# A nanobody against ArsR1, swap by swap

Our starting design is a nanobody with its CDR2 and CDR3 loops resting against the arsenic resistance transcriptional regulator ArsR1 from Fundidesulfovibrio. Every structure and outcome here is a computed prediction, with no experiment behind it.

Target: MKSFPSLFKALSDETRLRIVHLLADGELCVCDLTHALEMPQSTISRHLAHLKNAGLVSDRRHKTWAFYRLADDAPPLAREIVDTLTRHMKTVEPARKDLAALGKYRCCPDRNCEQPPKRGGRS

Starting binder: DVQLVESGGGLVHPGGSLRLSCAASGRTSRINAMGWFRQAPGKDREFVAAITRHHGNTYYADSVQGRFTISRDNDKNSVYLQMNSLKPEDTAVYYCAALTSYRFTDDAEEYNYWGRGTQVTVSS

Predicted structure:
């Protein structure tokens, strides 16, 4: 378990808040995040490392891609903070634009980026 | 420590409609998706529909796409399944289910909390 100060340090950055907001409902690959946030991959990867070191995200590799998600074993406080943040961030312009960009385009449906199979829709 | 309670099942004629409700209580901040599975006698439980907690993304099984609509309350603790154009093949016990993983899935084995189920019967 990461300490509470480490949790709040990880979340005290606009880019990391936007990443957490985008990951709230499922896994994304780094290219999805790069596209939605309109930032270089190196910048996104550095912020993901910060979030991973704080215990807020986990990753897995599938073929040539790294997929990131919020950590299932994050402590209850972290889950409650994420729930509260995503609720309030819906009215914040960068976060709204991020979700819209992600909703219009996922790098994986027609390209080498891959998502887990699902029924009846997209992730 | 999460409880799910379904309501709204019943008997309808083919072509009819029903609306199922599921209310979640307890530690609902643990929930990242809520949805519906169904089980006909002698068959495996199958995915029907789900909605994600934070951004409201919806997912449907192919067999119900275009006929069923999942929605939720603003407070994210209740989900609804509007079932239109019902067919005899839709006859089953419908279970509300909740997923705590941040990785969405339609696999029943990954869902952490389940309701008791409500019977839906579509018959002449």
């Amino acid at each position: 378990m990461k300490s509470f100060p480490s949790l709040f340090k990880a979340l005290s950055d606009e880019t990391r808040l936007r990443i957490v907001h985008l990951l709230a409902d499922g896994e994304l690959c780094v290219c999805d995040l790069t596209h939605a946030l309109e930032m270089p991959q190196s910048t996104i990867s550095r912020h993901l490392a910060h979030l991973k070191n704080a215990g807020l995200v986990s990753d897995r590799r599938h073929k040539t891609w790294a997929f990131y998600r919020l950590a299932d074993d994050a402590p209850p406080l972290a889950r409650e903070i994420v729930d509260t943040l995503t609720r309030h961030m819906k009215t914040v312009e960068p976060a709204r634009k991020d979700l819209a960009a992600l909703g219009k385009y996922r790098c994986c449906p027609d390209r080498n980026c891959e998502q887990p199979p699902k029924r009846g829709g997209r992730s | 420590d999460v409880q799910l309670v379904e309501s709204g099942g019943g008997l309808v004629h083919p072509g009819g409609s029903l609306r199922l409700s599921c209310a979640a209580s307890g530690r609902t901040s643990r929930i990242n998706a809520m949805g519906w599975f169904r089980q006909a006698p002698g068959k495996d439980r199958e995915f029907v529909a789900a909605i994600t907690r934070h951004h409201g993304n919806t997912y449907y099984a192919d067999s119900v796409q275009g006929r069923f609509t999942i929605s939720r309350d603003n407070d994210k603790n209740s989900v609804y399944l509007q079932m239109n154009s019902l067919k005899p093949e839709d006859t089953a016990v419908y279970y509300c289910a909740a997923l705590t993983s941040y990785r969405f899935t339609d696999d029943a084995e990954e869902y952490n909390y389940w309701g008791r189920g409500t019977q839906v019967t579509v018959s002449s």

Numbering runs sequentially along each chain, without an antibody scheme. In CDR2, binder T52, H54 and H55 gather around target D25, while binder R53 forms a salt bridge with target D83. CDR3 lies along target R69 to D72 and reaches target R79 and E27. We compare each variant with the best design so far, the incumbent.

## The loops around target D25, D72 and R79

We begin with N32→E/Y59→F, which ranks far lower than the starting design. In the incumbent, binder N32 grazes target D25 and R79, and binder Y59 packs against target K118. The variant has no reliable pose, so we can only speculate that a new acid near target D25 is unwelcome.

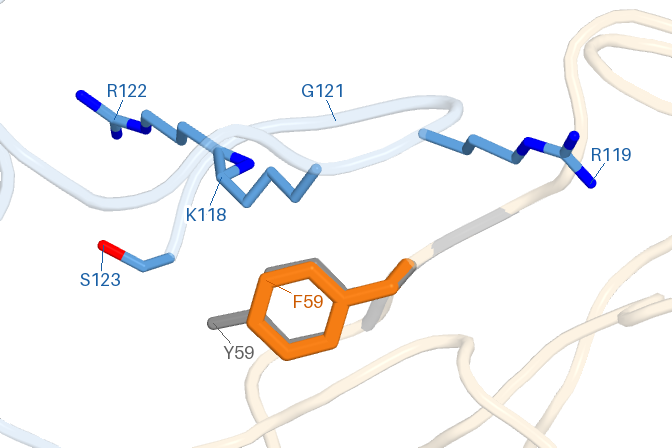
Y59→F overlaid on the earlier pose near target K118 and R119, with the old side chain gray, the new one orange and target residues blue. Here and below, any dashes link polar atoms that lie close in one sampled model; only those that persist from model to model count as bonds in the text.

With S101→G/Y102→N/F104→Y/D106→T, predicted affinity is much lower. Binder S101 normally hydrogen-bonds to target D72, and binder Y102 lies against target L70, A71 and R79. Removing that hydroxyl and ring may cost CDR3 its grip, but the model cannot place this variant with confidence.

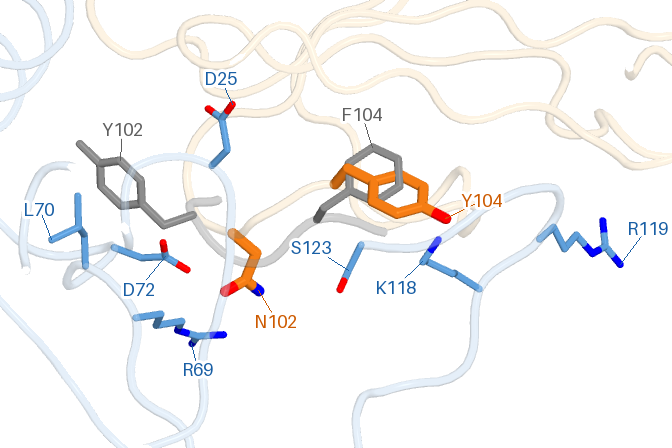
Y102→N and F104→Y overlaid on the earlier pose, near target D25, R69, L70 and D72.

R53→N/T100→A is a poorer predicted binder. Binder A100 keeps the backbone hydrogen bond to target R79, which needs no particular side chain. The short, neutral binder N53, however, loses the salt bridge to target D83, making it the likelier cause.

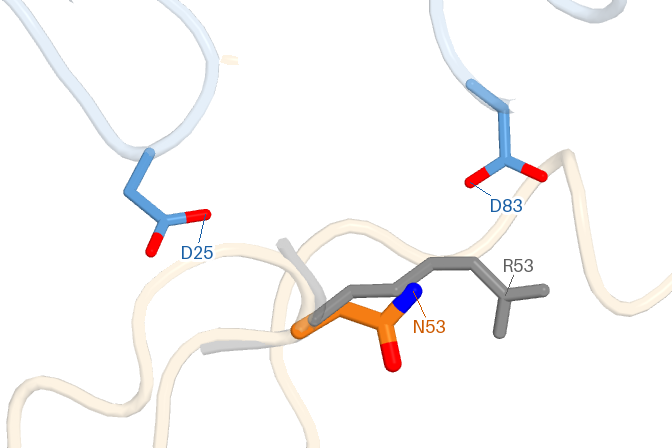
R53→N with target D25 and D83.

For R30→Y/D106→T, the modelled interface improves, and this becomes the incumbent. Binder R30 only brushed target R79, another positive residue. Tyrosine packs against target P76 and R79, and its backbone hydrogen-bonds to the latter. Meanwhile, binder position 106 gives up its packing on target R119. The ring plausibly drives the gain, though the swaps are not separated.

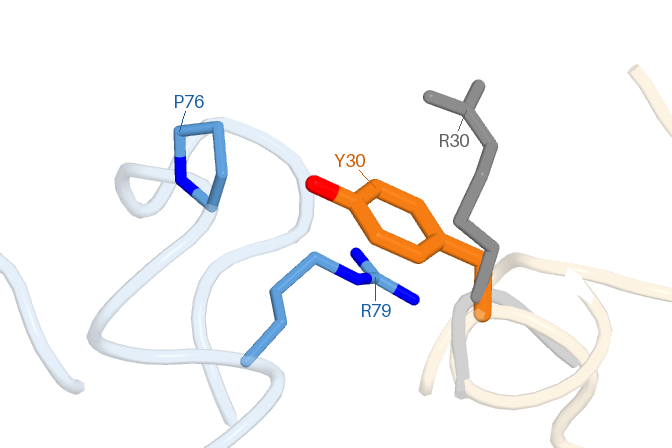
R30→Y with target P76 and R79.

Y30→F/N57→Q ranks about level, and the incumbent stays. Binder F30 retains the tyrosine's contacts and adds target E80, while binder Q57, like the asparagine, only skims target D25. The hydroxyl at binder position 30 therefore looks dispensable.

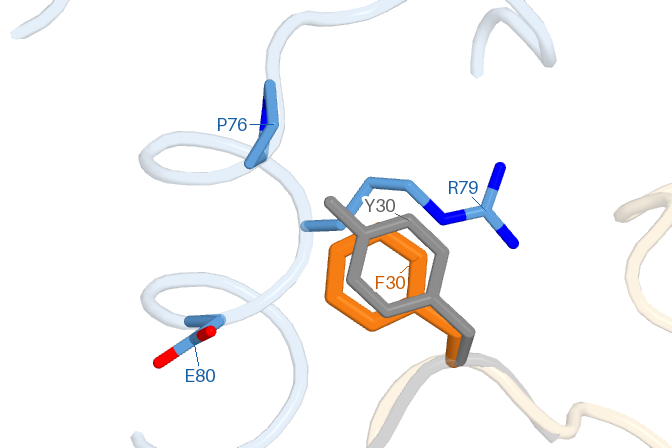
Y30→F with target P76, R79 and E80.

G56→R/T100→I is expected to be a much weaker binder. Binder R56 makes no salt bridge to nearby target D25. Binder I100 keeps the backbone bond to target R79, but binder Y30 loses its own, along with its packing on target P76. Added bulk may be disturbing the neighbouring loop.

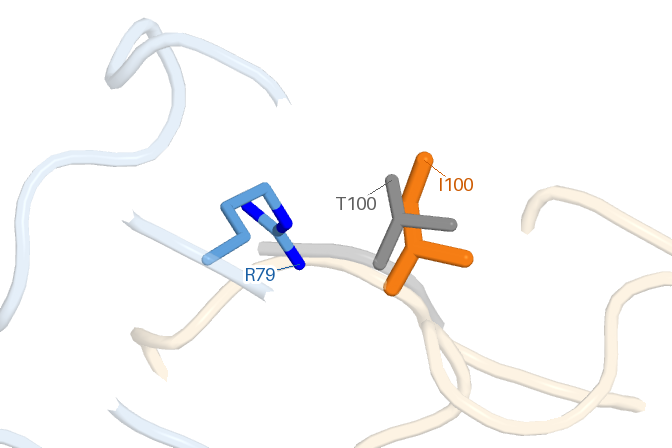
T100→I with target R79.

Next comes H55→R/T58→P, and the modelled interface deteriorates sharply. Binder H55 packs against target H21, D25 and L99 and hydrogen-bonds to the backbone of target H21. Arginine leaves that residue, bonding to the backbone of target L22 and forming a salt bridge with target D25. The compact ring may fit better, or binder P58, which makes no lasting contact, may strain the backbone.

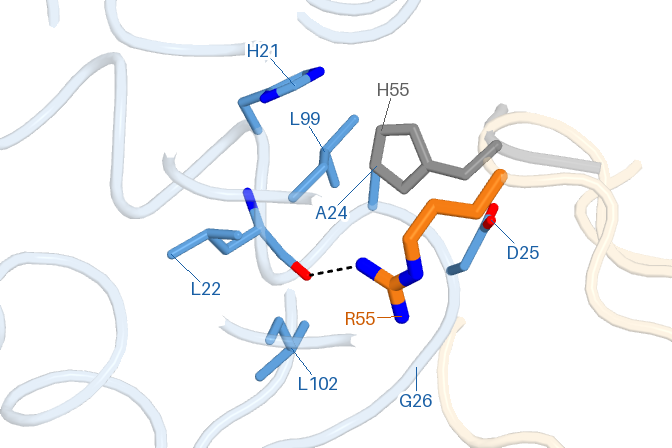
H55→R with target H21, L22, D25 and L99.

H54→S/R103→Y also ranks far lower. Binder H54 spans target A24, D25, D83 and T86, and binder R103 pairs with target E27. Serine is probably too small for the first job, and tyrosine lacks the charge for the second, though there is no dependable pose to confirm either.

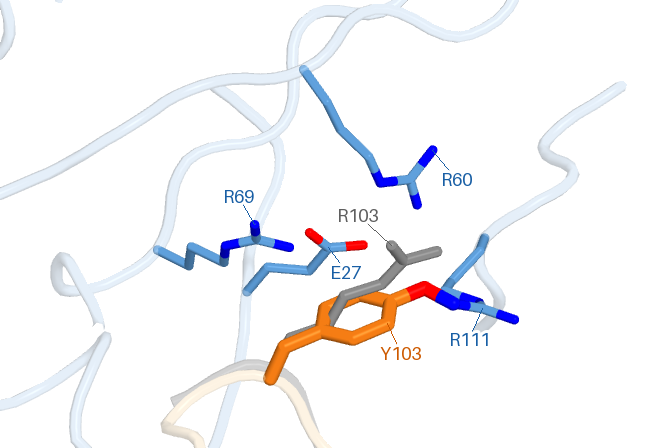
R103→Y with target E27, R60 and R69.

I31→T/N57→Y/Y59→F/T100→Y is expected to be a stronger binder and takes over as incumbent. Binder Y57 packs on target D25, which asparagine only grazed. Binder Y100 keeps the backbone bond to target R79, packs against it and target D72, and hydrogen-bonds to the backbone of D72. Binder F59 meets target P117, while binder T31 stays off the target.

The neighbours adjust too. Binder S29 now engages target R79, E80 and D83, binder Y30 loses target P76 and its backbone bond to R79, and binder H54 loses its hydrogen bond to target T86. The new tyrosines may be filling space that smaller residues left empty, but the credit belongs to the whole set.

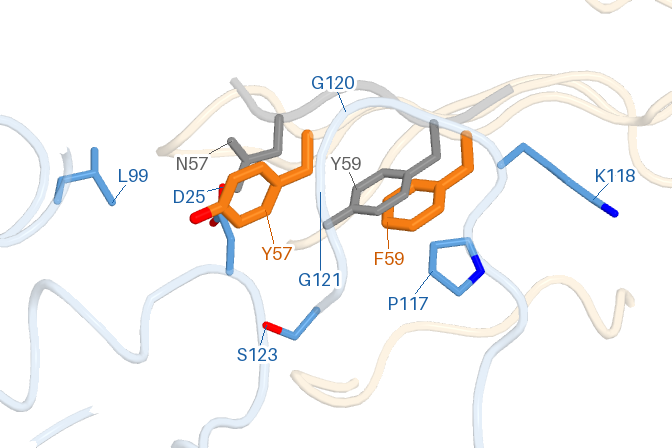
N57→Y and Y59→F with target D25, L99, P117 and K118.

S29→N/Y100→N/Y102→Q/F104→E is a far poorer predicted binder. Binder N29 loses the hydrogen bonds to target R79 and E80, binder N100 hardly reaches the target, and binder Q102 no longer packs on target A71 or R79. Binder E104 gains a salt bridge to target R106, apparently too little compensation.

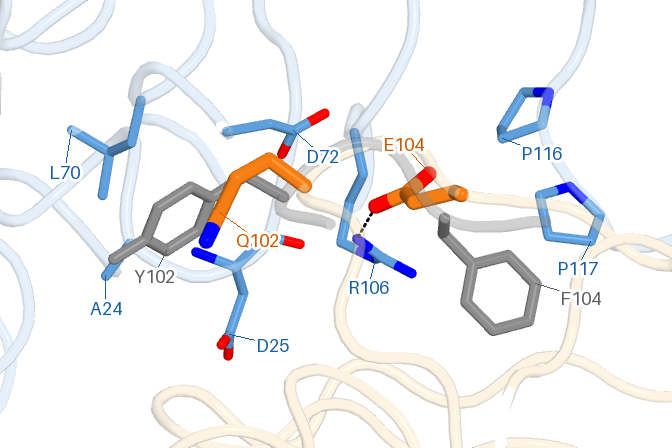
Y102→Q and F104→E with target L70, D72, R106, P116 and P117.

## CDR1 and CDR2 beside target D25 and D83

Predicted affinity is much lower for T52→H/H54→S. The bulkier binder H52 loses threonine's hydrogen bond to target D25. Binder S54 bonds to that aspartate but gives up the packing on target A24, D83 and T86. The nanobody adopts a different pose, suggesting that this pair helps set its orientation.

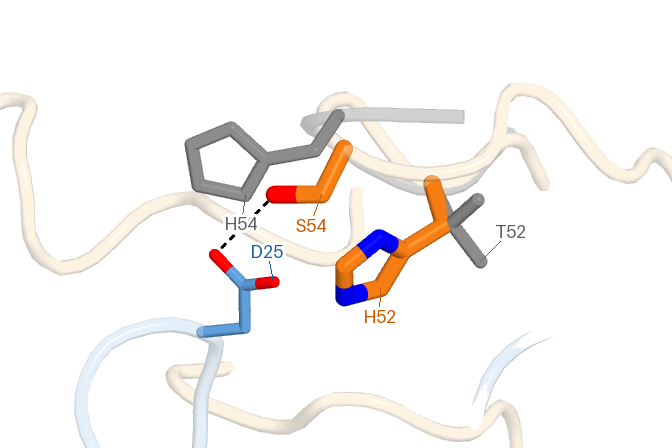
T52→H and H54→S with target D25, the old binder overlaid on the new pose.

Y30→E/T52→D ranks far below the incumbent. No convincing pose emerges. The swaps remove the binder ring lying on target R79 and replace a hydrogen-bond donor beside target D25 with an acid, which would probably be repelled.

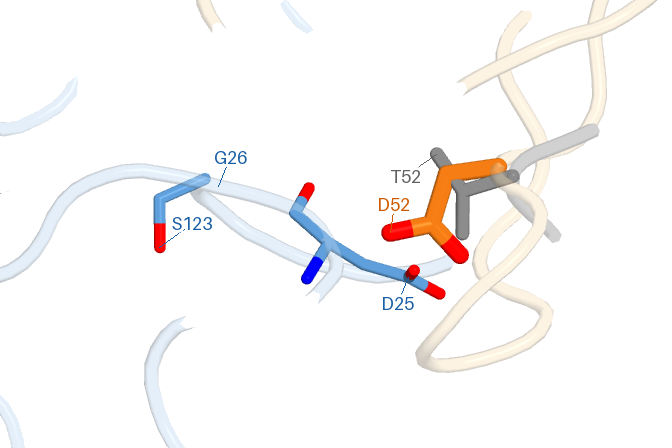
T52→D overlaid on the earlier pose, near target D25 and G26.

With Y30→P/T52→V, the modelled interface deteriorates badly, again without a settled pose. Valine is shaped much like threonine but cannot make binder T52's hydrogen bond to target D25. That hints at a role for the hydroxyl, although binder P30 also removes the aromatic ring and constrains CDR1.

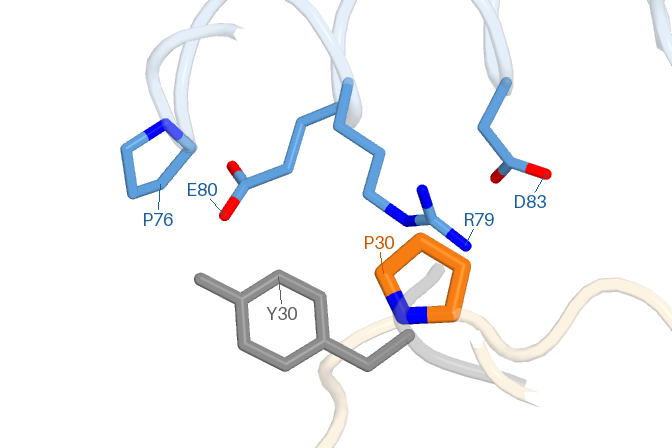
Y30→P with target P76, R79, E80 and D83.

N32→R/R53→N/T58→E/S101→H is expected to be a far weaker binder. Binder R32 gains a hydrogen bond to the backbone of target D25, but binder N53 trades the salt bridge with target D83 for a hydrogen bond, and binder E58 makes no stable contact. Binder H101 loses serine's bond to target D72, and binder Y100 lets go of that residue too, so histidine may be crowding the site.

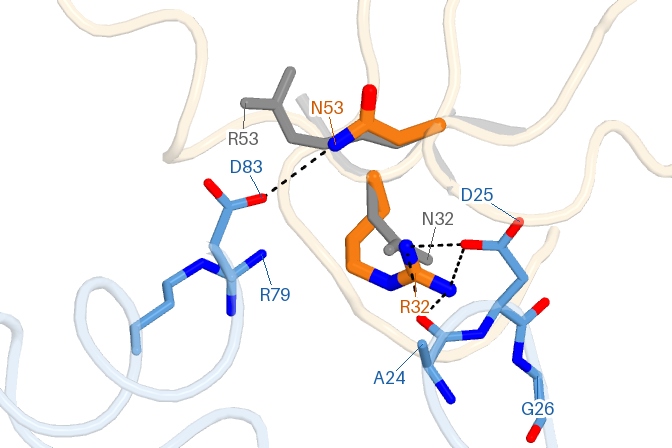
N32→R and R53→N with target A24, D25, R79 and D83.

Y57→N/Y100→V ranks lower. Binder N57 once more only skims target D25, binder V100 keeps just the backbone bond to target R79, and the pose shifts. This supports a contribution from the tyrosines without telling us which matters more.

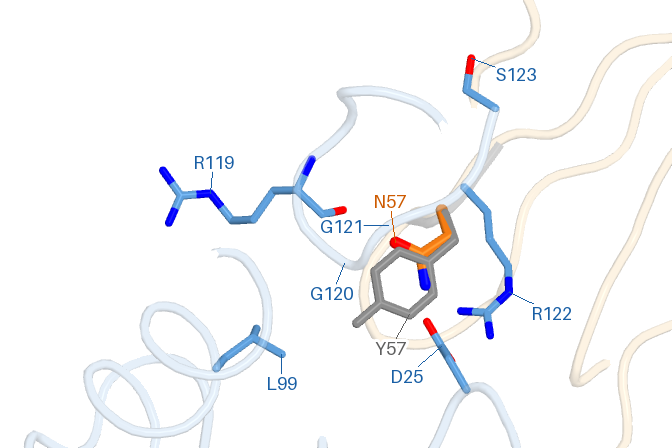
Y57→N with target D25, L99 and R122.

For N32→F/I51→V, predicted affinity is higher, and the variant becomes the incumbent. Binder F32 packs on target D25 and G26, where asparagine made only glancing contact with the target. Binder position 51 has no lasting target contact either way. Elsewhere, binder H54 adds packing on target R87, and binder Y102 hydrogen-bonds to target R79. The ring plausibly fills a gap, though valine could help indirectly.

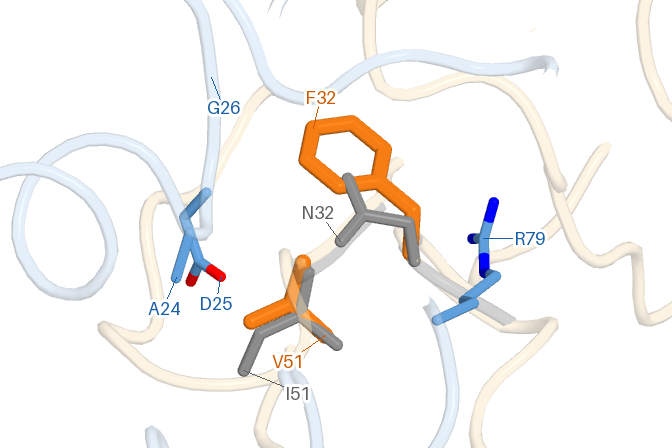
N32→F and I51→V with target A24, D25, G26 and R79.

## The whole interface

That last incumbent is the best design overall, ranking far higher than the start with a confidently modelled interface. It carries R30→Y, I31→T, N32→F, I51→V, N57→Y, Y59→F, T100→Y and D106→T.

Final binder: DVQLVESGGGLVHPGGSLRLSCAASGRTSYTFAMGWFRQAPGKDREFVAAVTRHHGYTFYADSVQGRFTISRDNDKNSVYLQMNSLKPEDTAVYYCAALYSYRFTTDAEEYNYWGRGTQVTVSS

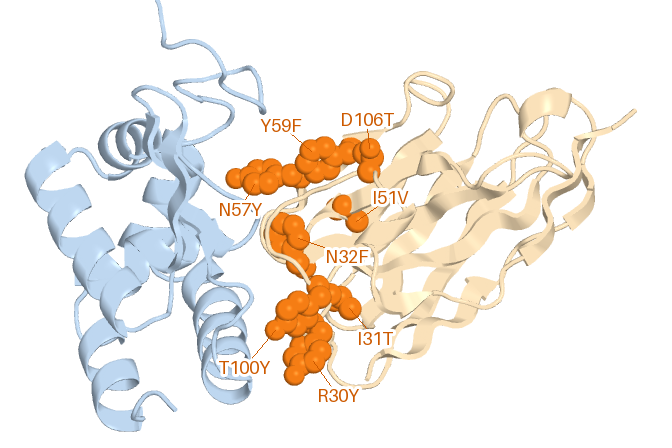
The final complex, with the target pale blue, the binder pale orange and side chains that differ from the start as orange spheres.

So what does this target want? Around target D25, the predictions favor a small hydroxyl at binder position 52, histidines at 54 and 55, glycine at 56, and aromatic rings at 32 and 57. Along target D72 and R79, they favor tyrosines at binder positions 100 and 102, serines at 29 and 101, and either tyrosine or phenylalanine at 30. Arginines at binder positions 53 and 103 supply salt bridges to target D83 and E27.

The predictions disfavor acids beside target D25, small replacements for the contacting rings, and prolines at binder positions 30 and 58. Because the swaps always come in groups, each preference remains an inference. The broad pattern is to keep the existing polar contacts and add aromatic packing around them.